Student: The target is a YkuD domain-containing protein from Synechococcales.

Target sequence: MQGKAVQLRARRTDVQRTDGQRQWLLELHEGGTVLARWSAVSGTPSSQNRDRRWSPGNGAPLPQGDYRLGPPEPWGNDIWITLSPLFDTSRSGLGIHHCNPGSGCLCLPDRSSLLALSAWMQEVELKTLSVLN

Starting nanobody: AVQLQASGGGFVQPGGSLRLSCAASGFRFPFYNMGWFRQAPGKEREFVSAITPFTDNTYYADSVKGRFTISRDNSKNTVYLQMNSLRAEDTATYYCAADNGDNYTDPELIDYWGQGTQVTVSS

Predicted complex (target, then binder):
């Protein structure tokens, strides 16, 4: 029988972080099992209510939809993972990387979490990210 | 199967020291936050210490800061807790814990638990 697919999913929660940013979760799934989950943030305070696909200003949160994942690449003292939208948008230059506070990318405030994600991407086949909301 | 085997507990006088070890198998140890919780009779299981994967950042409950030191050795799949200046209130069963995320202080969210090792501090 075939093994279960491994999927990376991001979701925006209703929880406010102690620094006032809206909490996101980045989760690695294998079938119905969550293999890992990490805290994330996205979007600047001034851009939270903008149209995330077409009128983002200087950093609306990452739009809902599916993305092709690039490989983890060195980027200065950070790691960059390109997010290529699989839907129509004016957005470009999107990725997953270490940042706090959030901007237009999907930011992992904890660098250890980004290193863990990058290590998982070397161990399992991950091609897409689904941003669920 | 996942196993977390804690050892190194025992009886010690106040002011003494103990070193706990937790040997892990059955999961990708280098990817996990590792930590220690403790539970005294009649009390809730409480966070003691944690160490993150890759960056080795350490976190401690306020009641143990400056007295306890957590460390890990990925080549041996083992996490340690050095406990110095022990007090009677440190008496508890100490549990090794593994978390595959970043919620390592909440016992409800821990992925794997060990059986625990008893630490008793008395004169």
């Amino acid at each position: 029988m075939q093994g279960k697919a491994v999927q990376l999913r991001a979701r925006r929660t209703d929880v406010q972080r102690t620094d006032g940013q809206r909490q996101w979760l980045l989760e690695l799934h294998e079938g119905g099992t969550v293999l890992a989950r990490w805290s994330a943030v996205s979007g600047t305070p001034s851009s939270q209510n903008r149209d995330r696909r077409w009128s983002p200003g200087n950093g609306a949160p990452l739009p809902q939809g599916d993305y092709r994942l690039g490989p983890p690449e060195p980027w200065g003292n950070d790691i960059w993972i390109t997010l290529s939208p699989l839907f129509d948008t004016s957005r470009s230059g999107l990725g997953i990387h270490h940042c706090n506070p959030g901007s237009g990318c999907l930011c992992l405030p904890d660098r250890s979490s980004l290193l863990a994600l990058s290590a998982w991407m070397q161990e399992v086949e991950l091609k897409t990210l689904s941003v669920l909301n | 199967a996942v196993q977390l085997q804690a050892s190194g507990g025992g009886f010690v006088q106040p002011g003494g020291s103990l070193r706990l070890s937790c040997a892990a198998s059955g999961f990708r140890f280098p990817f996990y936050n590792m930590g220690w919780f403790r539970q005294a009779p009649g009390k809730e299981r409480e966070f003691v210490s944690a160490i993150t994967p890759f960056t080795d950042n350490t976190y401690y409950a306020d009641s143990v800061k400056g007295r306890f030191t957590i460390s890990r050795d990925n080549s041996k799949n083992t996490v340690y807790l050095q406990m110095n200046s022990l007090r009677a209130e440190d008496t508890a069963t100490y549990y090794c814990a593994a978390d595959n995320g970043d919620n390592y202080t909440d016992p409800e969210l821990i992925d794997y638990w060990g059986q625990g090792t008893q630490v008793t501090v008395s004169s």

All structures and effects on binding here come from computed models of the complex, not from measurements.

Numbering each chain sequentially, what do the binder substitutions G101R and N103D do in the first round?

Tutor: The variant is a poorer predicted binder than the start, which remains the reference. Both original CDR3 residues graze the target's R37, and G101 also brushes its W38. The variant cannot be placed reliably, so its contacts are unknown, and either substitution could be responsible.

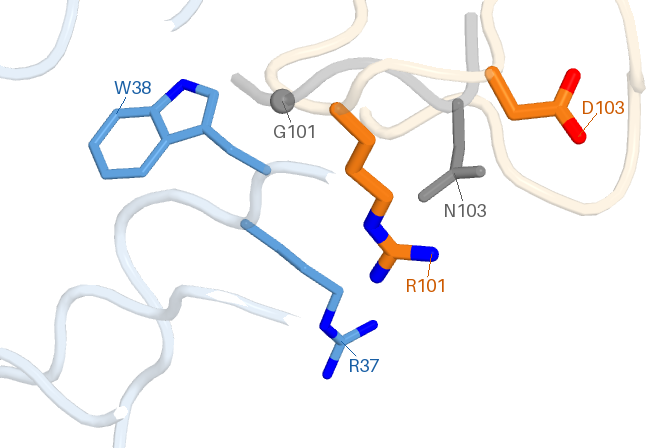
G101R and N103D beside target R37 and W38, with old side chains gray, new ones orange and target residues blue. Each close-up shows one of several predicted models, with close polar atoms joined by dashes; the discussion ignores those that don't recur across predictions.

Student: What about pairing G101R with F54K?

Tutor: This scores below the reference. In CDR2, F54 rests against the target's helical residues L115, A116 and A119. A charged lysine probably suits that nonpolar patch poorly, but there is no dependable pose, and G101R could explain the loss.

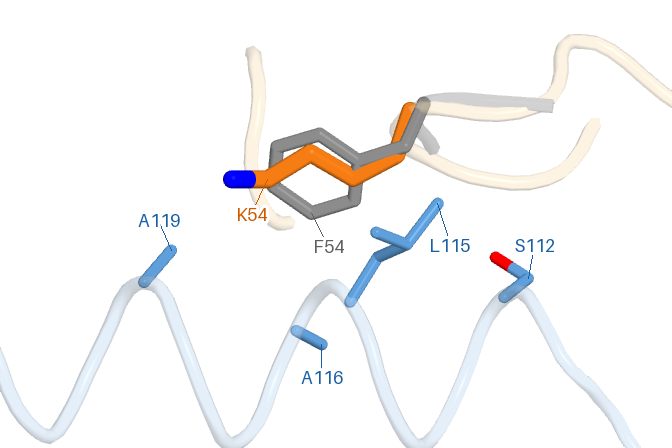
F54K overlaid on the earlier design's pose, with target S112, L115, A116 and A119.

Student: How do F31I and P53V fare?

Tutor: Predicted affinity decreases. F31 in CDR1 lies against target A119 and W120, while the backbone of P53 in CDR2 hydrogen-bonds to target S112. The variant's placement is uncertain; losing either the aromatic ring or proline's restraint on the loop might matter.

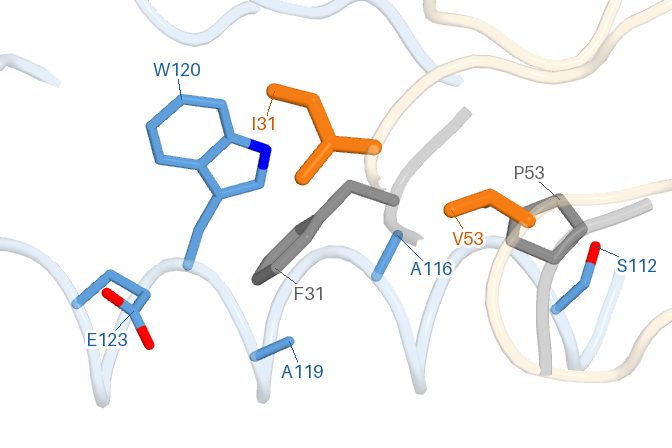
F31I and P53V with target S112, A116, A119, W120 and E123.

Student: And T52F with L109I?

Tutor: The modelled interaction gets weaker, so the start is still the reference. T52 in CDR2 just reaches target S112, and L109 in CDR3 has no consistent partner. Phenylalanine may be too bulky at 52, though a paired change without a trustworthy pose cannot establish that.

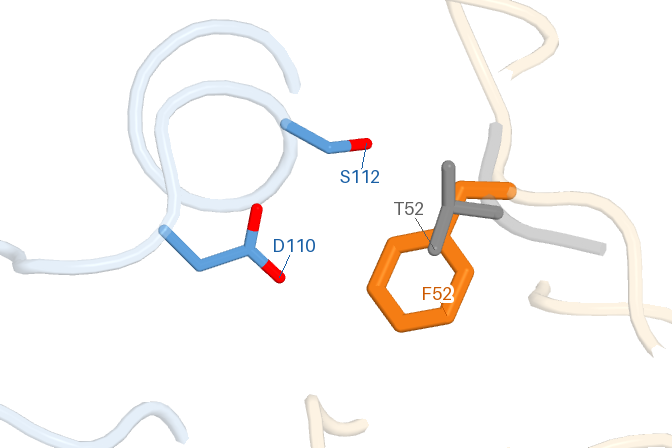
T52F with target D110 and S112.

Student: What happens with N103F and L109F?

Tutor: This variant is predicted to bind more tightly and becomes the reference. Where N103 only grazed target R37, F103 lies against the target's strand residues L25, R37, W38 and S39. F109 also reaches that arginine. The rings plausibly cover more of this surface, including arginine's flat end and hydrocarbon stem, but their contributions are not separated.

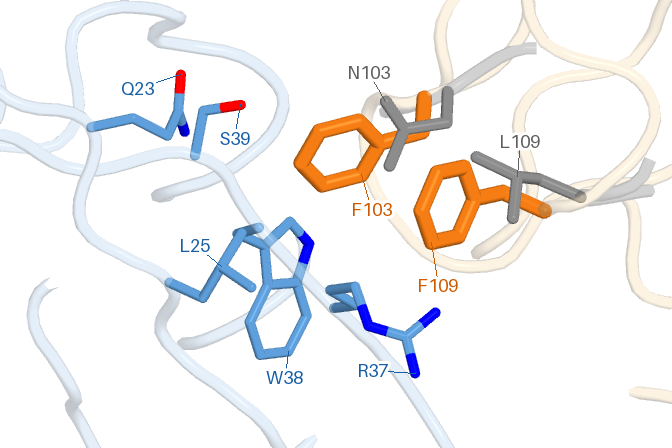
N103F and L109F with target Q23, L25, R37, W38 and S39.

Student: What does adding P30S and T105R do?

Tutor: Predicted affinity increases greatly, and both are carried forward. Neither position 30 in CDR1 nor 105 in CDR3 touches the target consistently, before or after, so the contacts do not explain the gain. An effect on loop shape or overall charge is possible.

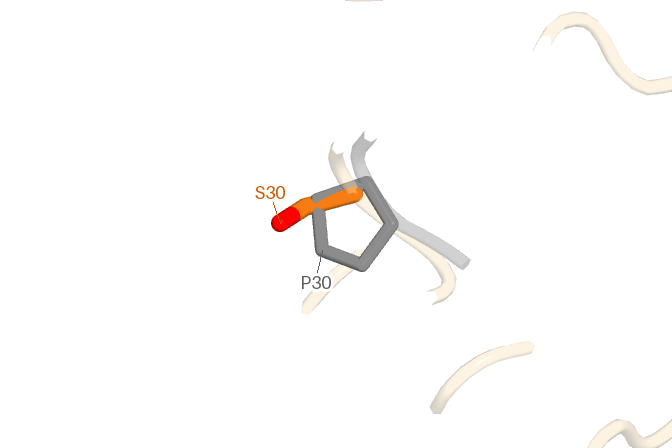
P30S, with no target residue near enough to draw.

Student: How about R28I?

Tutor: It scores above the reference and is kept. R28 in CDR1 forms a salt bridge with target E123, whereas I28 simply leans against that residue. The binder's F103 also regains contact with target S39, absent in the preceding reference. A compact nonpolar side chain may fit here better than a long, flexible charged one.

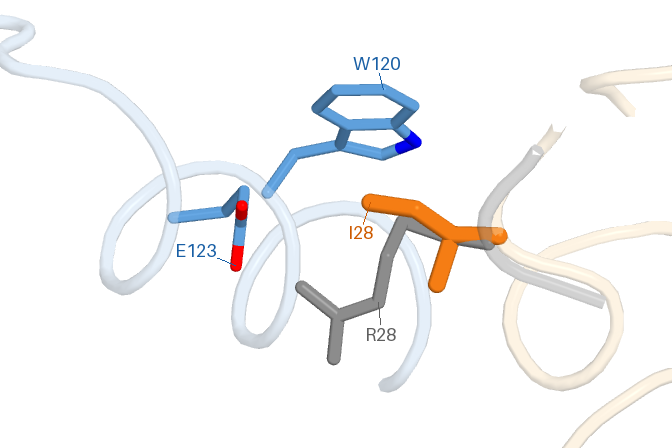
R28I with target W120 and E123.

Student: What does G101R do by itself?

Tutor: It makes a far poorer predicted binder and is dropped. Glycine sits lightly against target R37 and W38, and with arginine no reliable arrangement emerges. Its binder neighbours, N100 and D102, both form backbone hydrogen bonds with target R37, so a large positive side chain may disrupt this close pairing.

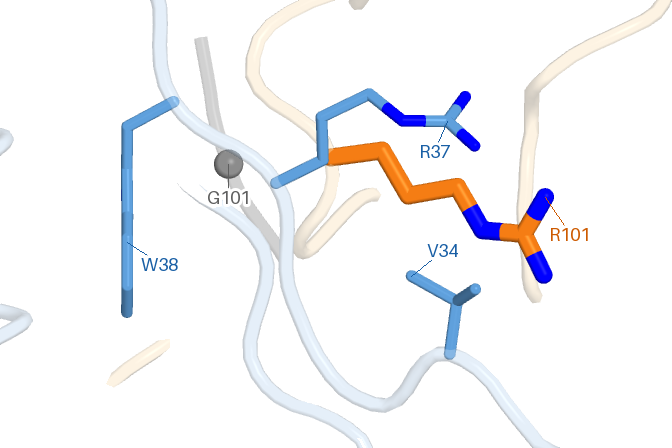
G101R with target V34, R37 and W38.

Student: And F109E?

Tutor: Predicted binding is essentially unchanged, and the reference keeps F109. The ring's contact with target R37 gives way to a salt bridge with the same residue. These two ways of engaging arginine appear roughly equivalent here.

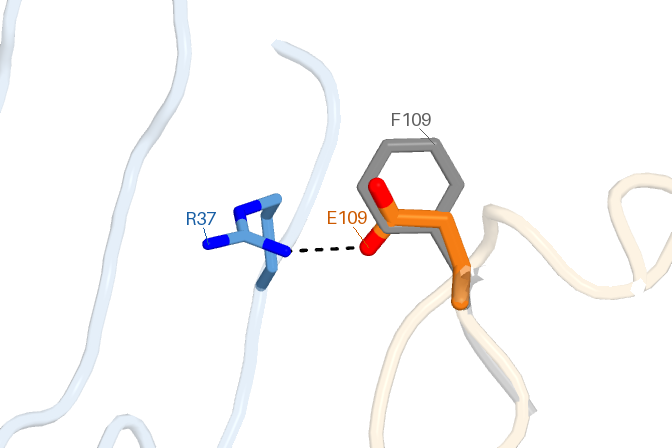
F109E with target R37.

Student: What comes of P53R?

Tutor: The modelled interaction gets much weaker, so proline stays. Its backbone hydrogen-bonds to target S112, while the arginine variant has no dependable placement. Both valine and arginine retain a backbone carbonyl, so proline's value may lie in its compactness or in holding that group in position.

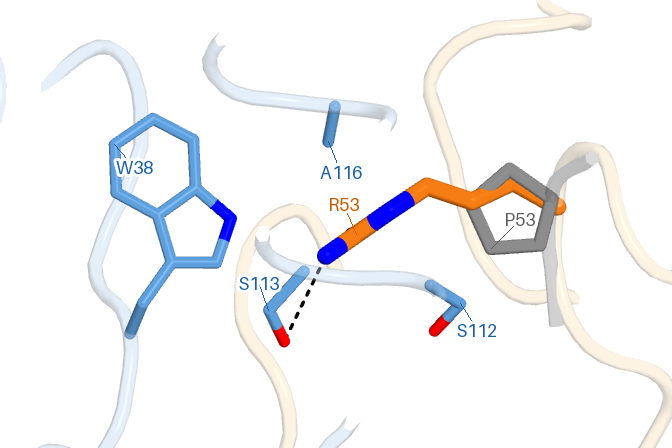
P53R with target W38, S112, S113 and A116.

Student: How does G101S compare?

Tutor: It is predicted to bind more weakly, and glycine is retained. Serine makes fuller contact with target R37, but the binder's F103 loses its contacts with target W38 and S39. Together with the larger penalty for arginine, this suggests that even a small side chain disturbs the loop's fit.

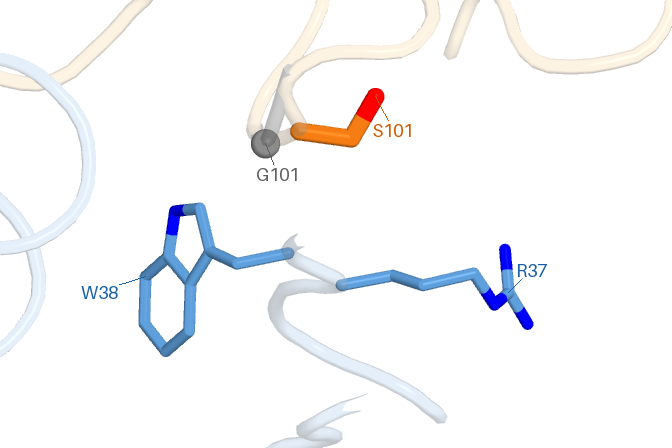
G101S with target R37 and W38.

Student: What about the round with F31M and N100S?

Tutor: The pair scores far below the reference and is set aside. In the reference, F31 touches target A119, W120 and E123. N100 nestles against target L35, A36 and W120, hydrogen-bonding to W120 and the backbones of L35 and R37. Serine may be too short to span that network, and methionine lacks a flat ring, but the variant's pose is unresolved and neither change is isolated.

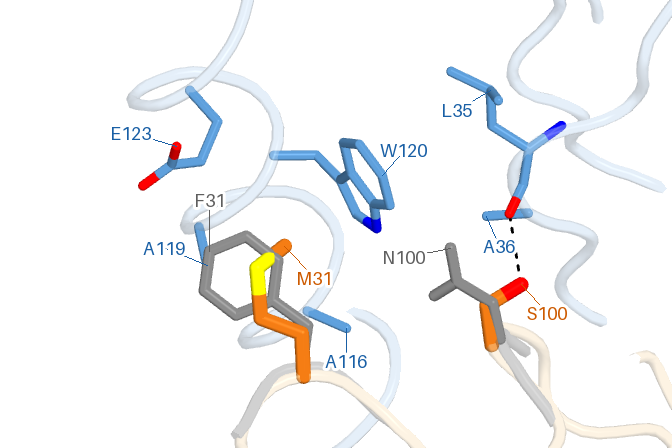
N100S and F31M with target L35, A36, A116, A119, W120 and E123.

Student: And D102S with F103G?

Tutor: Predicted affinity decreases sharply, so neither is kept. S102 preserves aspartate's hydrogen bonds to the target backbone at R37 and S39, and its contact with W38 and S39. It loses the bonds to the side chains of target S39 and S113, while G103 gives up all the ring's contacts. Together these losses seem to outweigh any relief from removing a negative charge near target D110.

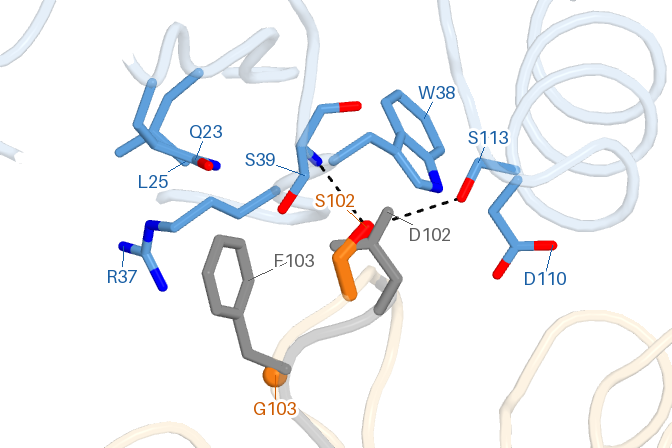
D102S and F103G with target L25, R37, W38, S39, D110 and S113.

Student: What is the effect of N33A?

Tutor: It gives a better predicted binder, which becomes the reference. Neither asparagine nor alanine at this CDR1 position makes lasting contact with the target, so the interface offers no direct explanation. The smaller residue might help the binder's loops settle.

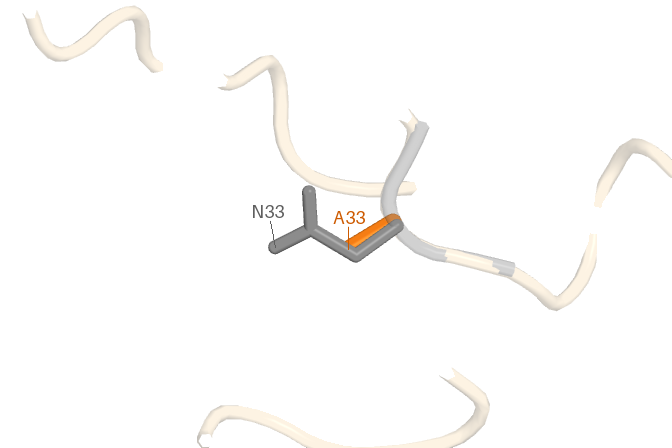
N33A, with no target residue within drawing range.

Student: How does I28L fare?

Tutor: It scores about level with the reference, so I28 stays. Leucine keeps the contact with target E123 and adds one with W120, without an evident benefit. Either branched nonpolar residue seems to serve.

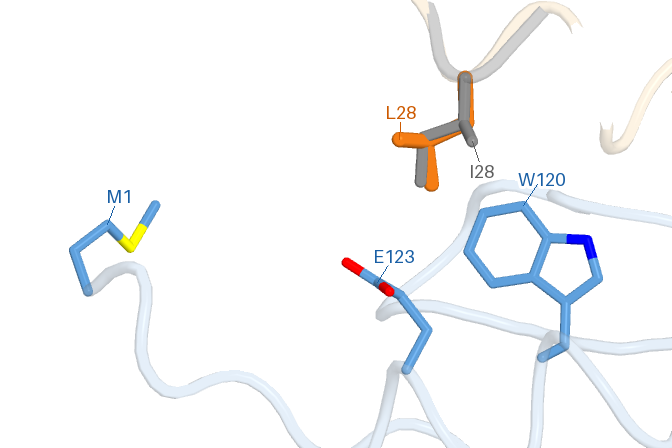
I28L with target M1, W120 and E123.

Student: Which design is best overall, and what does this target want from a binder?

Tutor: The best carries R28I, P30S, N33A, N103F, T105R and L109F, and is a far better predicted binder than the start.

Final sequence: AVQLQASGGGFVQPGGSLRLSCAASGFIFSFYAMGWFRQAPGKEREFVSAITPFTDNTYYADSVKGRFTISRDNSKNTVYLQMNSLRAEDTATYYCAADNGDFYRDPEFIDYWGQGTQVTVSS

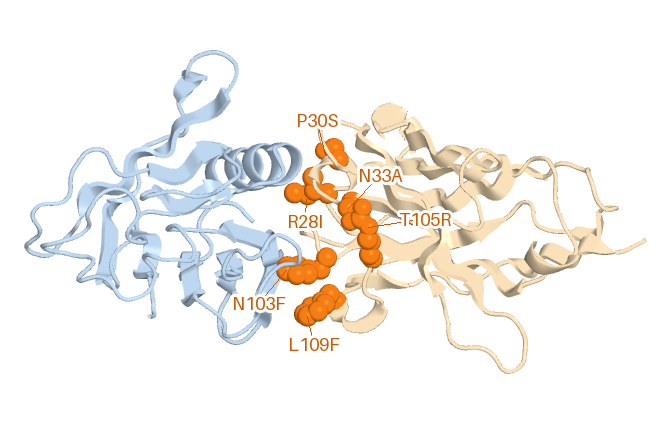
The final complex, with the target pale blue, the binder pale orange and side chains differing from the start as orange spheres.

The predictions favor a CDR3 that pairs closely with the target strand from L35 to S39. On the binder, that means hydrogen-bonding N100 and D102, glycine between them, and an aromatic ring at 103. Position 109 can meet target R37 with either phenylalanine or glutamate.

Along the target's helical surface from S112 to E123, they favor binder phenylalanines at 31 and 54, isoleucine or leucine at 28, and P53 flanked by threonines beside target S112. Support for several of these choices rests on contacts or paired substitutions only. The binder's A33 and its S30 and R105 pair are also favored, despite lacking steady contacts.

The models argue against adding a side chain at binder position 101, putting arginine at 53, or stripping away the rings and hydrogen-bonding groups that meet the target's strand and helix.